# Redesigning a minibinder for a thioesterase domain-containing protein

The target is a thioesterase domain-containing protein from Streptomycetaceae.

Target sequence: MPSYTYPCPLRWADADAYGHINNAMFLRYMEEARTRMFREVLAEDEAGRRRHAFVVSRASLDFRAPLHYREDPVDVHVRVAQSRAVSFELTYEIRDADQLYADGATTIVAYNLDTGRPRRLTDTELAFLDRCTEH

Starting minibinder: MRVFVIVDGDPHTVDITPRPDGEADVTLRDFARSKRELPVHNHVLHLPDGTILYVVEAEYAGLDVVITVIVDKDGNIKSEVDEHPN

Backbone model:
Amino acid sequence: MPSYTYPCPLRWADADAYGHINNAMFLRYMEEARTRMFREVLAEDEAGRRRHAFVVSRASLDFRAPLHYREDPVDVHVRVAQSRAVSFELTYEIRDADQLYADGATTIVAYNLDTGRPRRLTDTELAFLDRCTEH
Amino acid sequence: MRVFVIVDGDPHTVDITPRPDGEADVTLRDFARSKRELPVHNHVLHLPDGTILYVVEAEYAGLDVVITVIVDKDGNIKSEVDEHPN
Repeated sequence: MPSYTYPCPLRWADADAYGHINNAMFLRYMEEARTRMFREVLAEDEAGRRRHAFVVSRASLDFRAPLHYREDPVDVHVRVAQSRAVSFELTYEIRDADQLYADGATTIVAYNLDTGRPRRLTDTELAFLDRCTEH
Repeated sequence: MRVFVIVDGDPHTVDITPRPDGEADVTLRDFARSKRELPVHNHVLHLPDGTILYVVEAEYAGLDVVITVIVDKDGNIKSEVDEHPN
């Protein structure tokens, strides 16, 4: 079971002249999904969000089938795979019930934008990641 | 490159070999107790100003250890060590 499912809207501008969603857009869809997933642990103000930021150190993506533009969203399933003191991994499937379009992974490093340095995951963030890993 | 750091009062070396793909091979060795290579997980962060952060996660002496080796755009190197009980 995925830790989180985001019904990601597709935009006409994401597609090429043949109606195929540009493969680069899957990285954007992955970002939209993880941003929604982590909304629970966001700081309430911008100063806190800067001190409790996240950066992607590595991303990978495998393309399985072409995705055509359509009005209905595509599902982005997100799972927490690993967590450490300052980093964790997320895995992604971009799909419909019967069709996998892409799968991927990101390594996320906790980061403080004010110091320009990695930071430890907070207890709240660790508890959240632990809940996501257990299902 | 090689950087010397102190973890739990003990000297360690961090050897970092950057790769052409932007990642790095990192070896962490303690010089005091085991005198051996420690298991690590590392990350390379390329900052907009040209600074590169080599972030090294390890365990030593019951501590979760995070070592950050900072290389600025001019090639100046410094390190920071953060230790917490695990």

Every structure and outcome here comes from computation rather than measurement.

Step 1. The H41M/L45N/V65Y substitutions severely compromise predicted affinity for the target. In the starting design, our reference, binder Leu45 nestles against target Val55, Ser57, Val109 and Tyr111, while binder His41 hydrogen-bonds to target Arg84. Binder Val65 hardly reaches the target. The variant cannot be placed reliably, so the cause is uncertain, but polar asparagine probably suits Leu45's largely hydrophobic patch poorly.

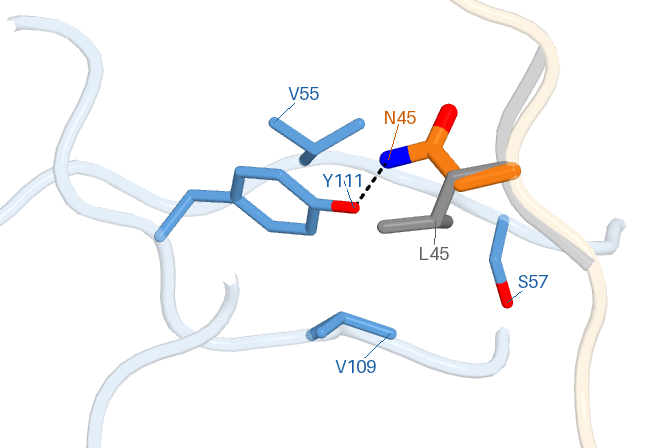
L45N beside target Val55, Ser57, Val109 and Tyr111, with the old side chain in gray, the new one in orange and target residues in blue. Each close-up shows one of several predicted models, with close polar atoms joined by dashes; the description keeps to bonds found in a majority of the models.

Step 2. Next is L45V/K78D/E80Y. Computed verdict: a large loss. The shorter binder Val45 still reaches target Val55 and Val109, but not Ser57 or Tyr111. K78D removes a positive charge near target Arg117, while E80Y trades a salt bridge to that arginine for a hydrogen bond. New contacts elsewhere, including a salt bridge from binder Glu23 to target Arg58, apparently fail to compensate.

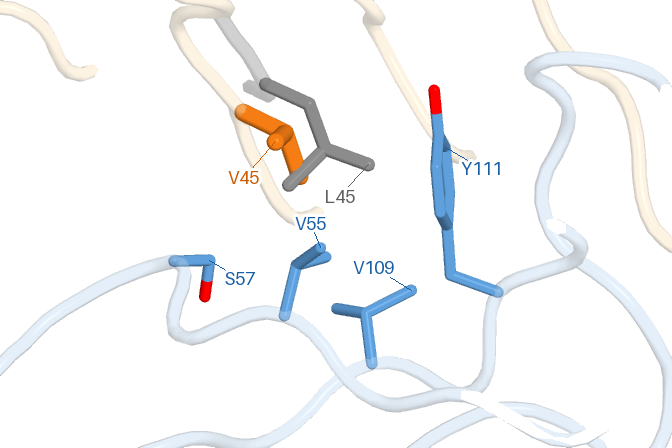
L45V with target Val55, Ser57, Val109 and Tyr111.

Step 3. Predicted binding to the target after E57H/V66L/E80Q: greatly reduced. In the reference, binder Glu57 hydrogen-bonds to target Ser87 and the backbone of Ala85 and Val86. Binder Val66 touches target Val86, and binder Glu80 pairs with target Arg117. No dependable complex emerges for the variant, plausibly because both acidic anchors are gone.

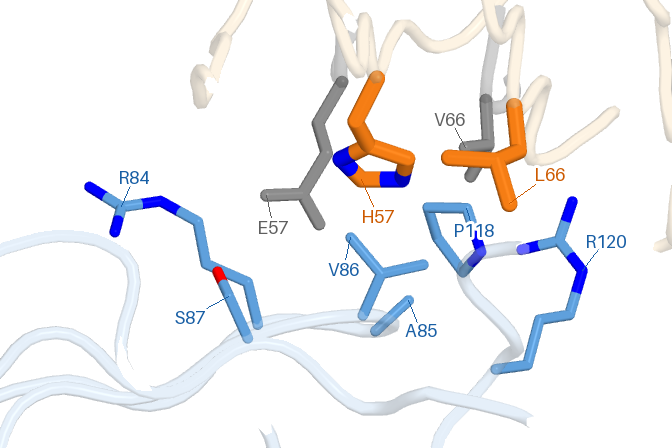
E57H/V66L near target Arg84, Ala85, Val86 and Ser87.

Step 4. The E23Q/D64W/I70D substitutions sharply weaken modelled affinity. Binder position 23 stays peripheral. Binder Trp64 keeps the backbone hydrogen bond to target Arg120 and adds contact with Ala85, while binder Asp70 replaces packing against target Arg117 with a salt bridge. However, binder Thr68 and Glu80 no longer rest against target Pro118 and Arg117, respectively. The lost packing may outweigh the additions.

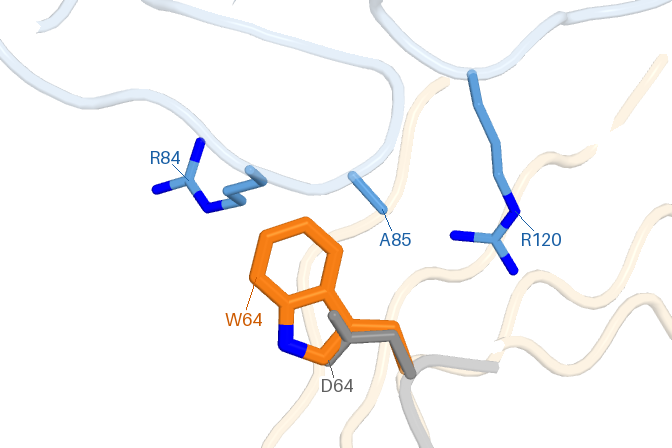
D64W beside target Arg84, Ala85 and Arg120.

Step 5. For H41K/L45E/H84Y, the computed verdict is a large loss. The variant has no trustworthy placement, but the old contacts suggest reasons. L45E would push a carboxylate into the target's hydrophobic patch, where shedding water is costly, and H41K would bring a positive charge toward target Arg84. H84Y also alters a side chain that lies against target Arg120.

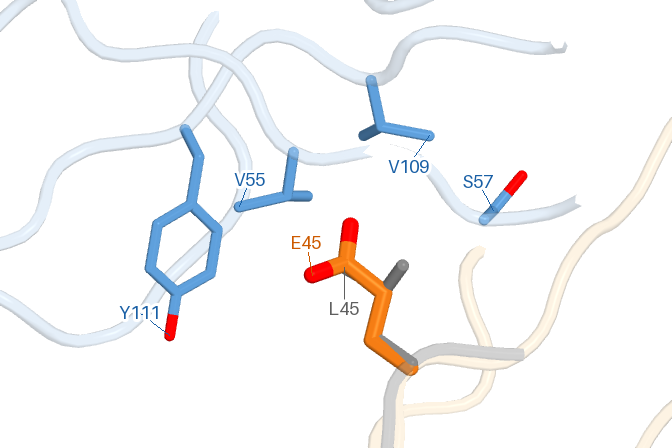
L45E laid onto the reference pose, with target Val55, Ser57, Val109 and Tyr111.

Step 6. Expected binding after L45N/D64N: much weaker. Again the binder finds no convincing position. Its Asp64 hydrogen-bonds to target Arg120 through the backbone, which asparagine could do in principle. Suspicion therefore falls mainly on losing the nonpolar surface of binder Leu45, although neither substitution is tested alone.

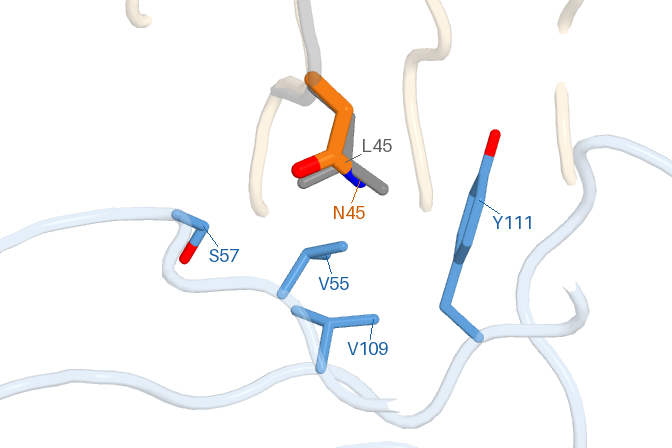
L45N superimposed on the reference pose, beside target Val55, Ser57, Val109 and Tyr111.

Step 7. The L53A/I70Y/E80Q substitutions compromise predicted affinity. L53A removes a glancing contact, and binder Tyr70 hydrogen-bonds to the backbone of target Gly116 instead of leaning on Arg117. Binder Gln80 still touches that arginine but cannot form a salt bridge. Elsewhere, salt bridges to target Arg58 and Arg120 appear as backbone hydrogen bonds involving Ala85 and Arg120 disappear. A looser hold on Arg117 may contribute.

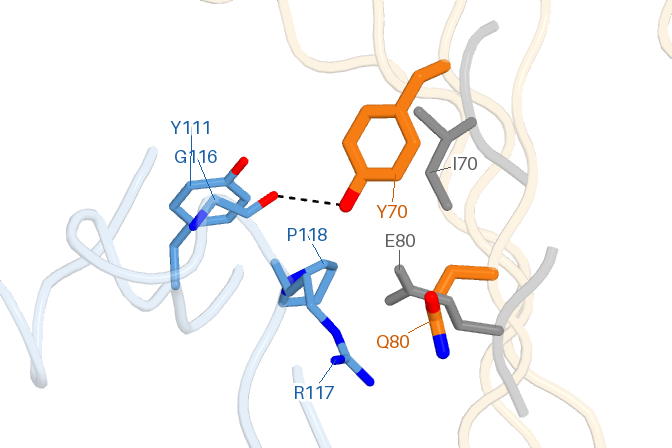
I70Y/E80Q with target Tyr111, Gly116, Arg117 and Pro118.

Step 8. Next is H41F/T68V/H84E. Computed verdict: a gain. Binder Phe41 lies against target Arg84 without the former hydrogen bond, and binder Val68 offers target Pro118 a fully nonpolar neighbor. Binder Glu84 maintains contact with target Arg120 and adds a salt bridge. Better matching of both charge and hydrophobic surface could explain the result, but the credit cannot be divided. All three substitutions carry forward into the new reference.

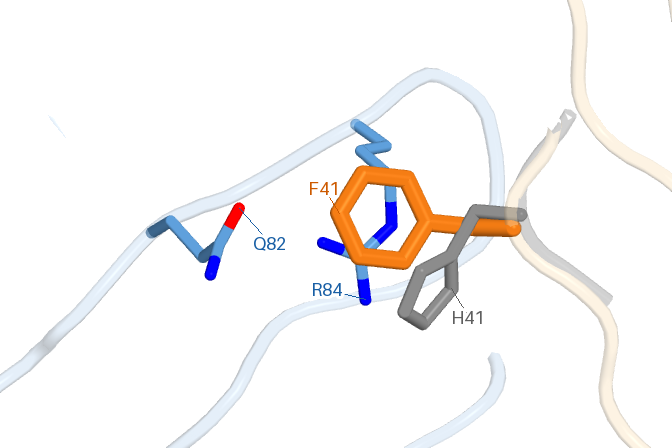
H41F beside target Gln82 and Arg84.

Step 9. Predicted binding after V55D/E84Y: greatly reduced. Binder Asp55 still meets target Pro118, but now presents a charge to its nonpolar ring. Binder Tyr84 touches target Arg120 without a salt bridge, and that arginine also loses its salt bridge with binder Asp82 and its backbone hydrogen bond with binder Asp64. Both the misplaced charge and the weaker arginine network probably matter.

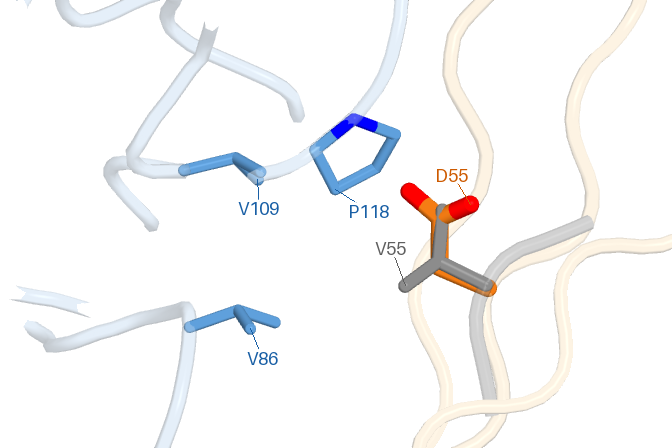
V55D with target Val86, Val109 and Pro118.

Step 10. The H43R/E80D/E83D substitutions badly compromise expected affinity. In the reference, binder His43 hydrogen-bonds to target Ser87 and touches Val109. A long, positive arginine may fit poorly there, and the shorter binder Asp80 may struggle to reach target Arg117. Binder Glu83 only grazes target Arg120. With no reliable model of the new complex, these explanations remain tentative.

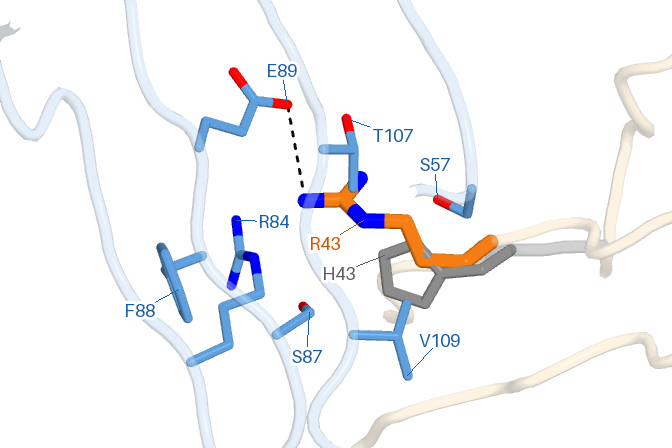
H43R among target Ser57, Arg84, Ser87, Glu89, Thr107 and Val109.

Step 11. For D64E/E80Q, the computed verdict is a loss. Binder Glu64 retains its backbone hydrogen bond to target Arg120 and gains a salt bridge, whereas binder Gln80 loses the salt bridge and nearly all contact with target Arg117. Because Arg120 already has acidic partners, another may be worth less than the pairing surrendered at Arg117.

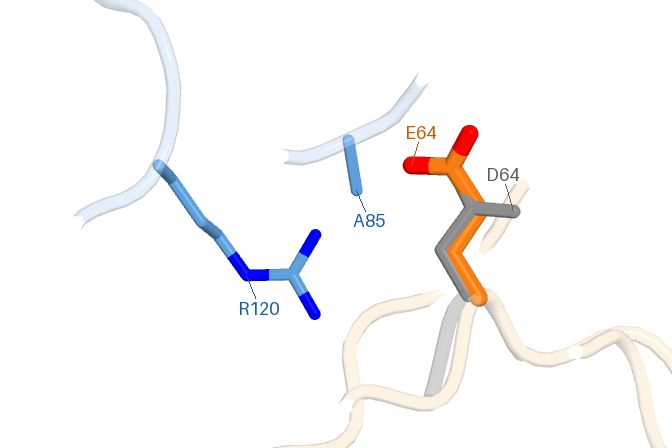
D64E next to target Ala85 and Arg120.

Step 12. Modelled binding after D64Q/E80I/E83N: reduced. Binder Gln64 preserves the backbone hydrogen bond and picks up contact with target Ala85, while binder Asn83 remains marginal. Binder Ile80 sits against target Arg117 but offers no opposite charge. Even with extra packing elsewhere, the design falls behind, suggesting that contact alone does not replace the acid at position 80.

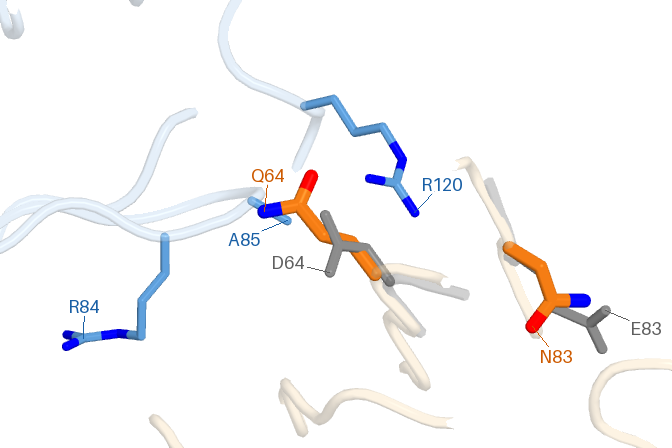
D64Q/E83N with target Arg84, Ala85 and Arg120.

Step 13. The L45F/V68T substitutions sharply lower predicted affinity. Binder Phe45 stays on the hydrophobic patch, gaining target Pro118 and losing Ser57, while binder Thr68 gives up contact with Pro118. Other contacts shift too: some appear, but binder His43 and Glu80 stop resting against target Ser87 and Arg117, respectively. The bulky ring may unsettle the fit, although undoing T68V could also contribute.

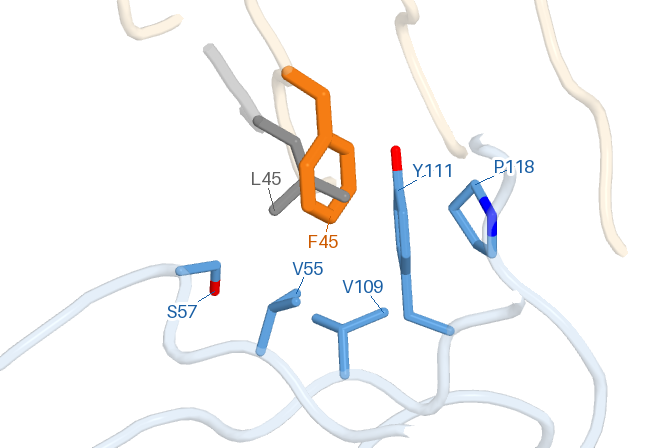
L45F among target Val55, Ser57, Val109, Tyr111 and Pro118.

Step 14. Next is F41W/E57H/K78I. Computed verdict: a large loss. K78I removes a potentially repulsive charge near target Arg117, yet no credible binding arrangement emerges. Histidine is unlikely to reproduce binder Glu57's hydrogen bonds or the salt bridge it makes with target Arg84 in this reference. The larger binder Trp41 might crowd the same arginine.

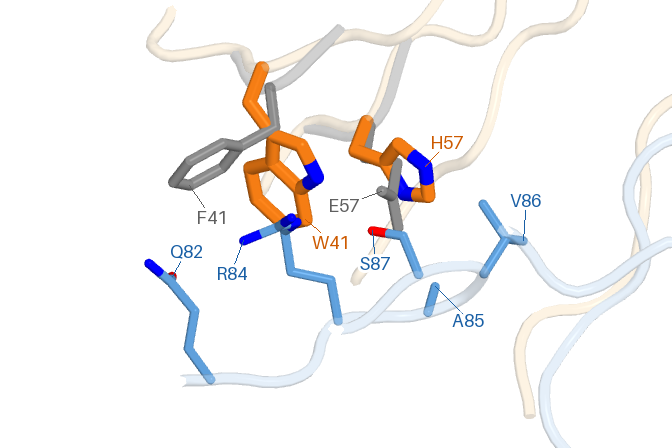
E57H/F41W laid onto the reference pose, with target Gln82, Arg84, Ala85, Val86 and Ser87.

Step 15. Expected binding after V55Y/E57Q/E83Y: greatly reduced. The variant's position on the target is unresolved. Glutamine keeps roughly the shape of binder Glu57 but lacks its charge, which may weaken the grip on the target's Arg84 loop. Tyrosine could also be too large where binder Val55 meets target Pro118. Binder Glu83 has little contact to lose.

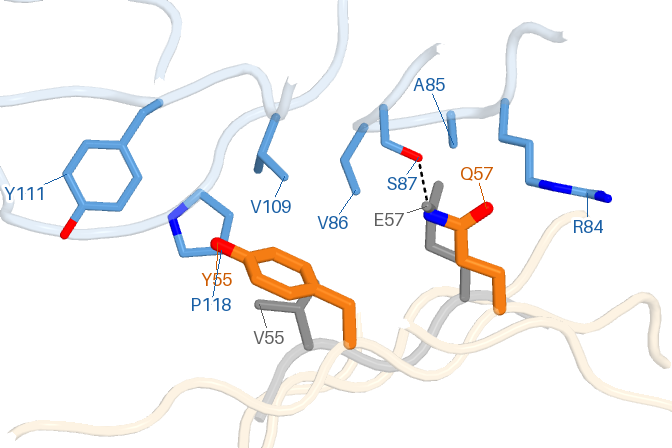
E57Q/V55Y near target Arg84, Ala85, Val86, Ser87 and Pro118.

Step 16. The I70E/E80Q substitutions compromise modelled affinity. Together they move the salt bridge with target Arg117 from binder position 80 to position 70. The packing supplied by Ile70 disappears, and Gln80 only brushes the arginine. Arg117 seems to prefer an acid accompanied by close packing over a salt bridge alone.

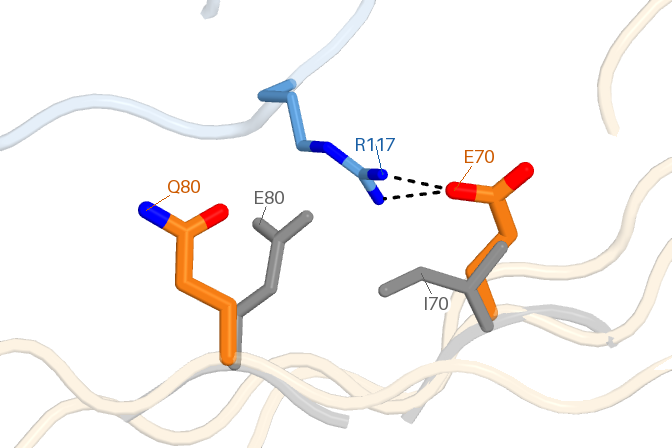
I70E/E80Q beside target Arg117.

Step 17. For F41I/E57D, the computed verdict is a loss. Binder Ile41 still touches target Arg84. Binder Asp57 keeps the salt bridge to that arginine and the hydrogen bond to the backbone of target Ala85, but no longer engages Val86 or Ser87. Aspartate is one carbon shorter than glutamate, so reach probably matters here alongside charge, though F41I may share the blame.

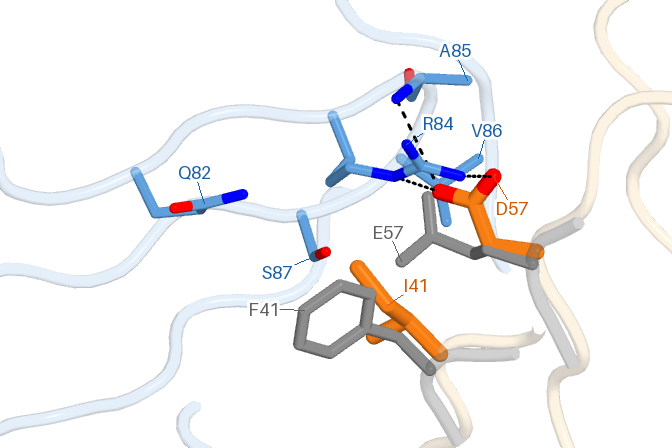
E57D/F41I with target Gln82, Arg84, Ala85, Val86 and Ser87.

Step 18. Predicted binding after P20K/H43T: improved. Where binder His43 contacts target Ser87 and Val109, the smaller Thr43 instead sits against target Ser57 and hydrogen-bonds to it, a natural pairing for hydroxyl-bearing side chains. Binder position 20 lies in a loop and makes no consistent target contact before or after. That points toward H43T, but an indirect effect of P20K cannot be excluded. Both substitutions enter the reference.

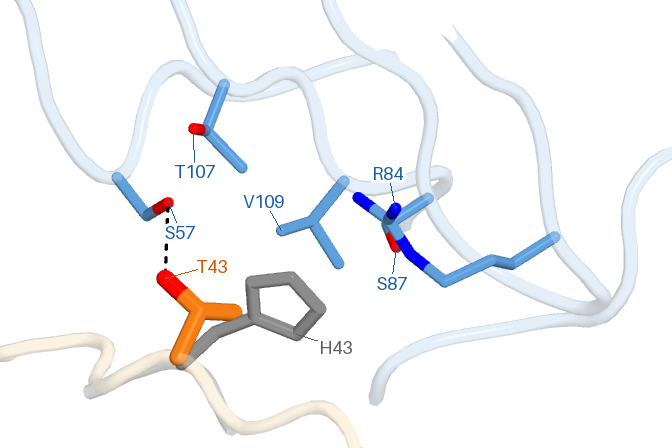
H43T among target Ser57, Arg84, Ser87, Thr107 and Val109.

The best design overall is this last reference, carrying P20K/H41F/H43T/T68V/H84E. It is predicted to bind far better than the starting design, and its interface is modelled with confidence.

Final sequence: MRVFVIVDGDPHTVDITPRKDGEADVTLRDFARSKRELPVFNTVLHLPDGTILYVVEAEYAGLDVVIVVIVDKDGNIKSEVDEEPN

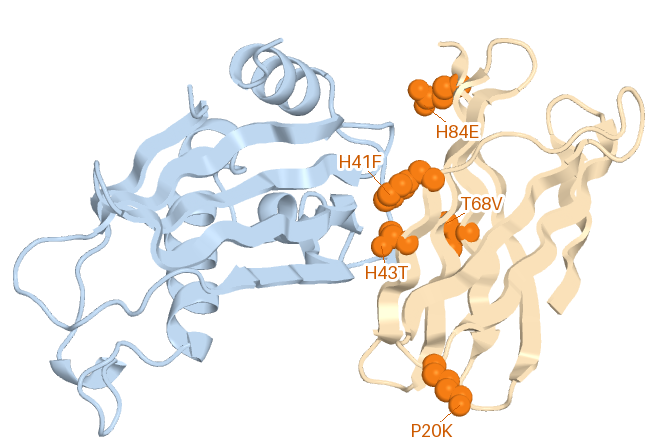
The whole final complex, with the target in pale blue, the binder in pale orange and side chains that differ from the start as orange spheres.

What does this target want from a binder? The predictions favor strands that place moderately sized nonpolar side chains on its hydrophobic surfaces and acids beside its arginines. Since the substitutions come in groups, each positional preference is an inference. Binder Leu45 suits the patch formed by target Val55, Ser57, Val109 and Tyr111, and every variant with a smaller, polar, charged or aromatic replacement fares much worse. Valines at binder positions 55 and 68 cover target Pro118, and binder Val66 meets target Val86.

Among charged contacts, the predictions favor binder Glu57, with the length and charge to engage target Arg84 through Ser87. Binder Glu80, supported by nonpolar Ile70, holds target Arg117. Binder Asp82 and Glu84 pair with target Arg120, aided by a backbone hydrogen bond from binder Asp64, while binder Glu23 pairs with target Arg58. The best design also sets an aromatic Phe41 against target Arg84 and a small, polar Thr43 against target Ser57.

The predictions disfavor charge or excess bulk at binder positions 45 and 55, shortening or neutralizing binder Glu57 and Glu80, and adding a salt bridge at the expense of established packing.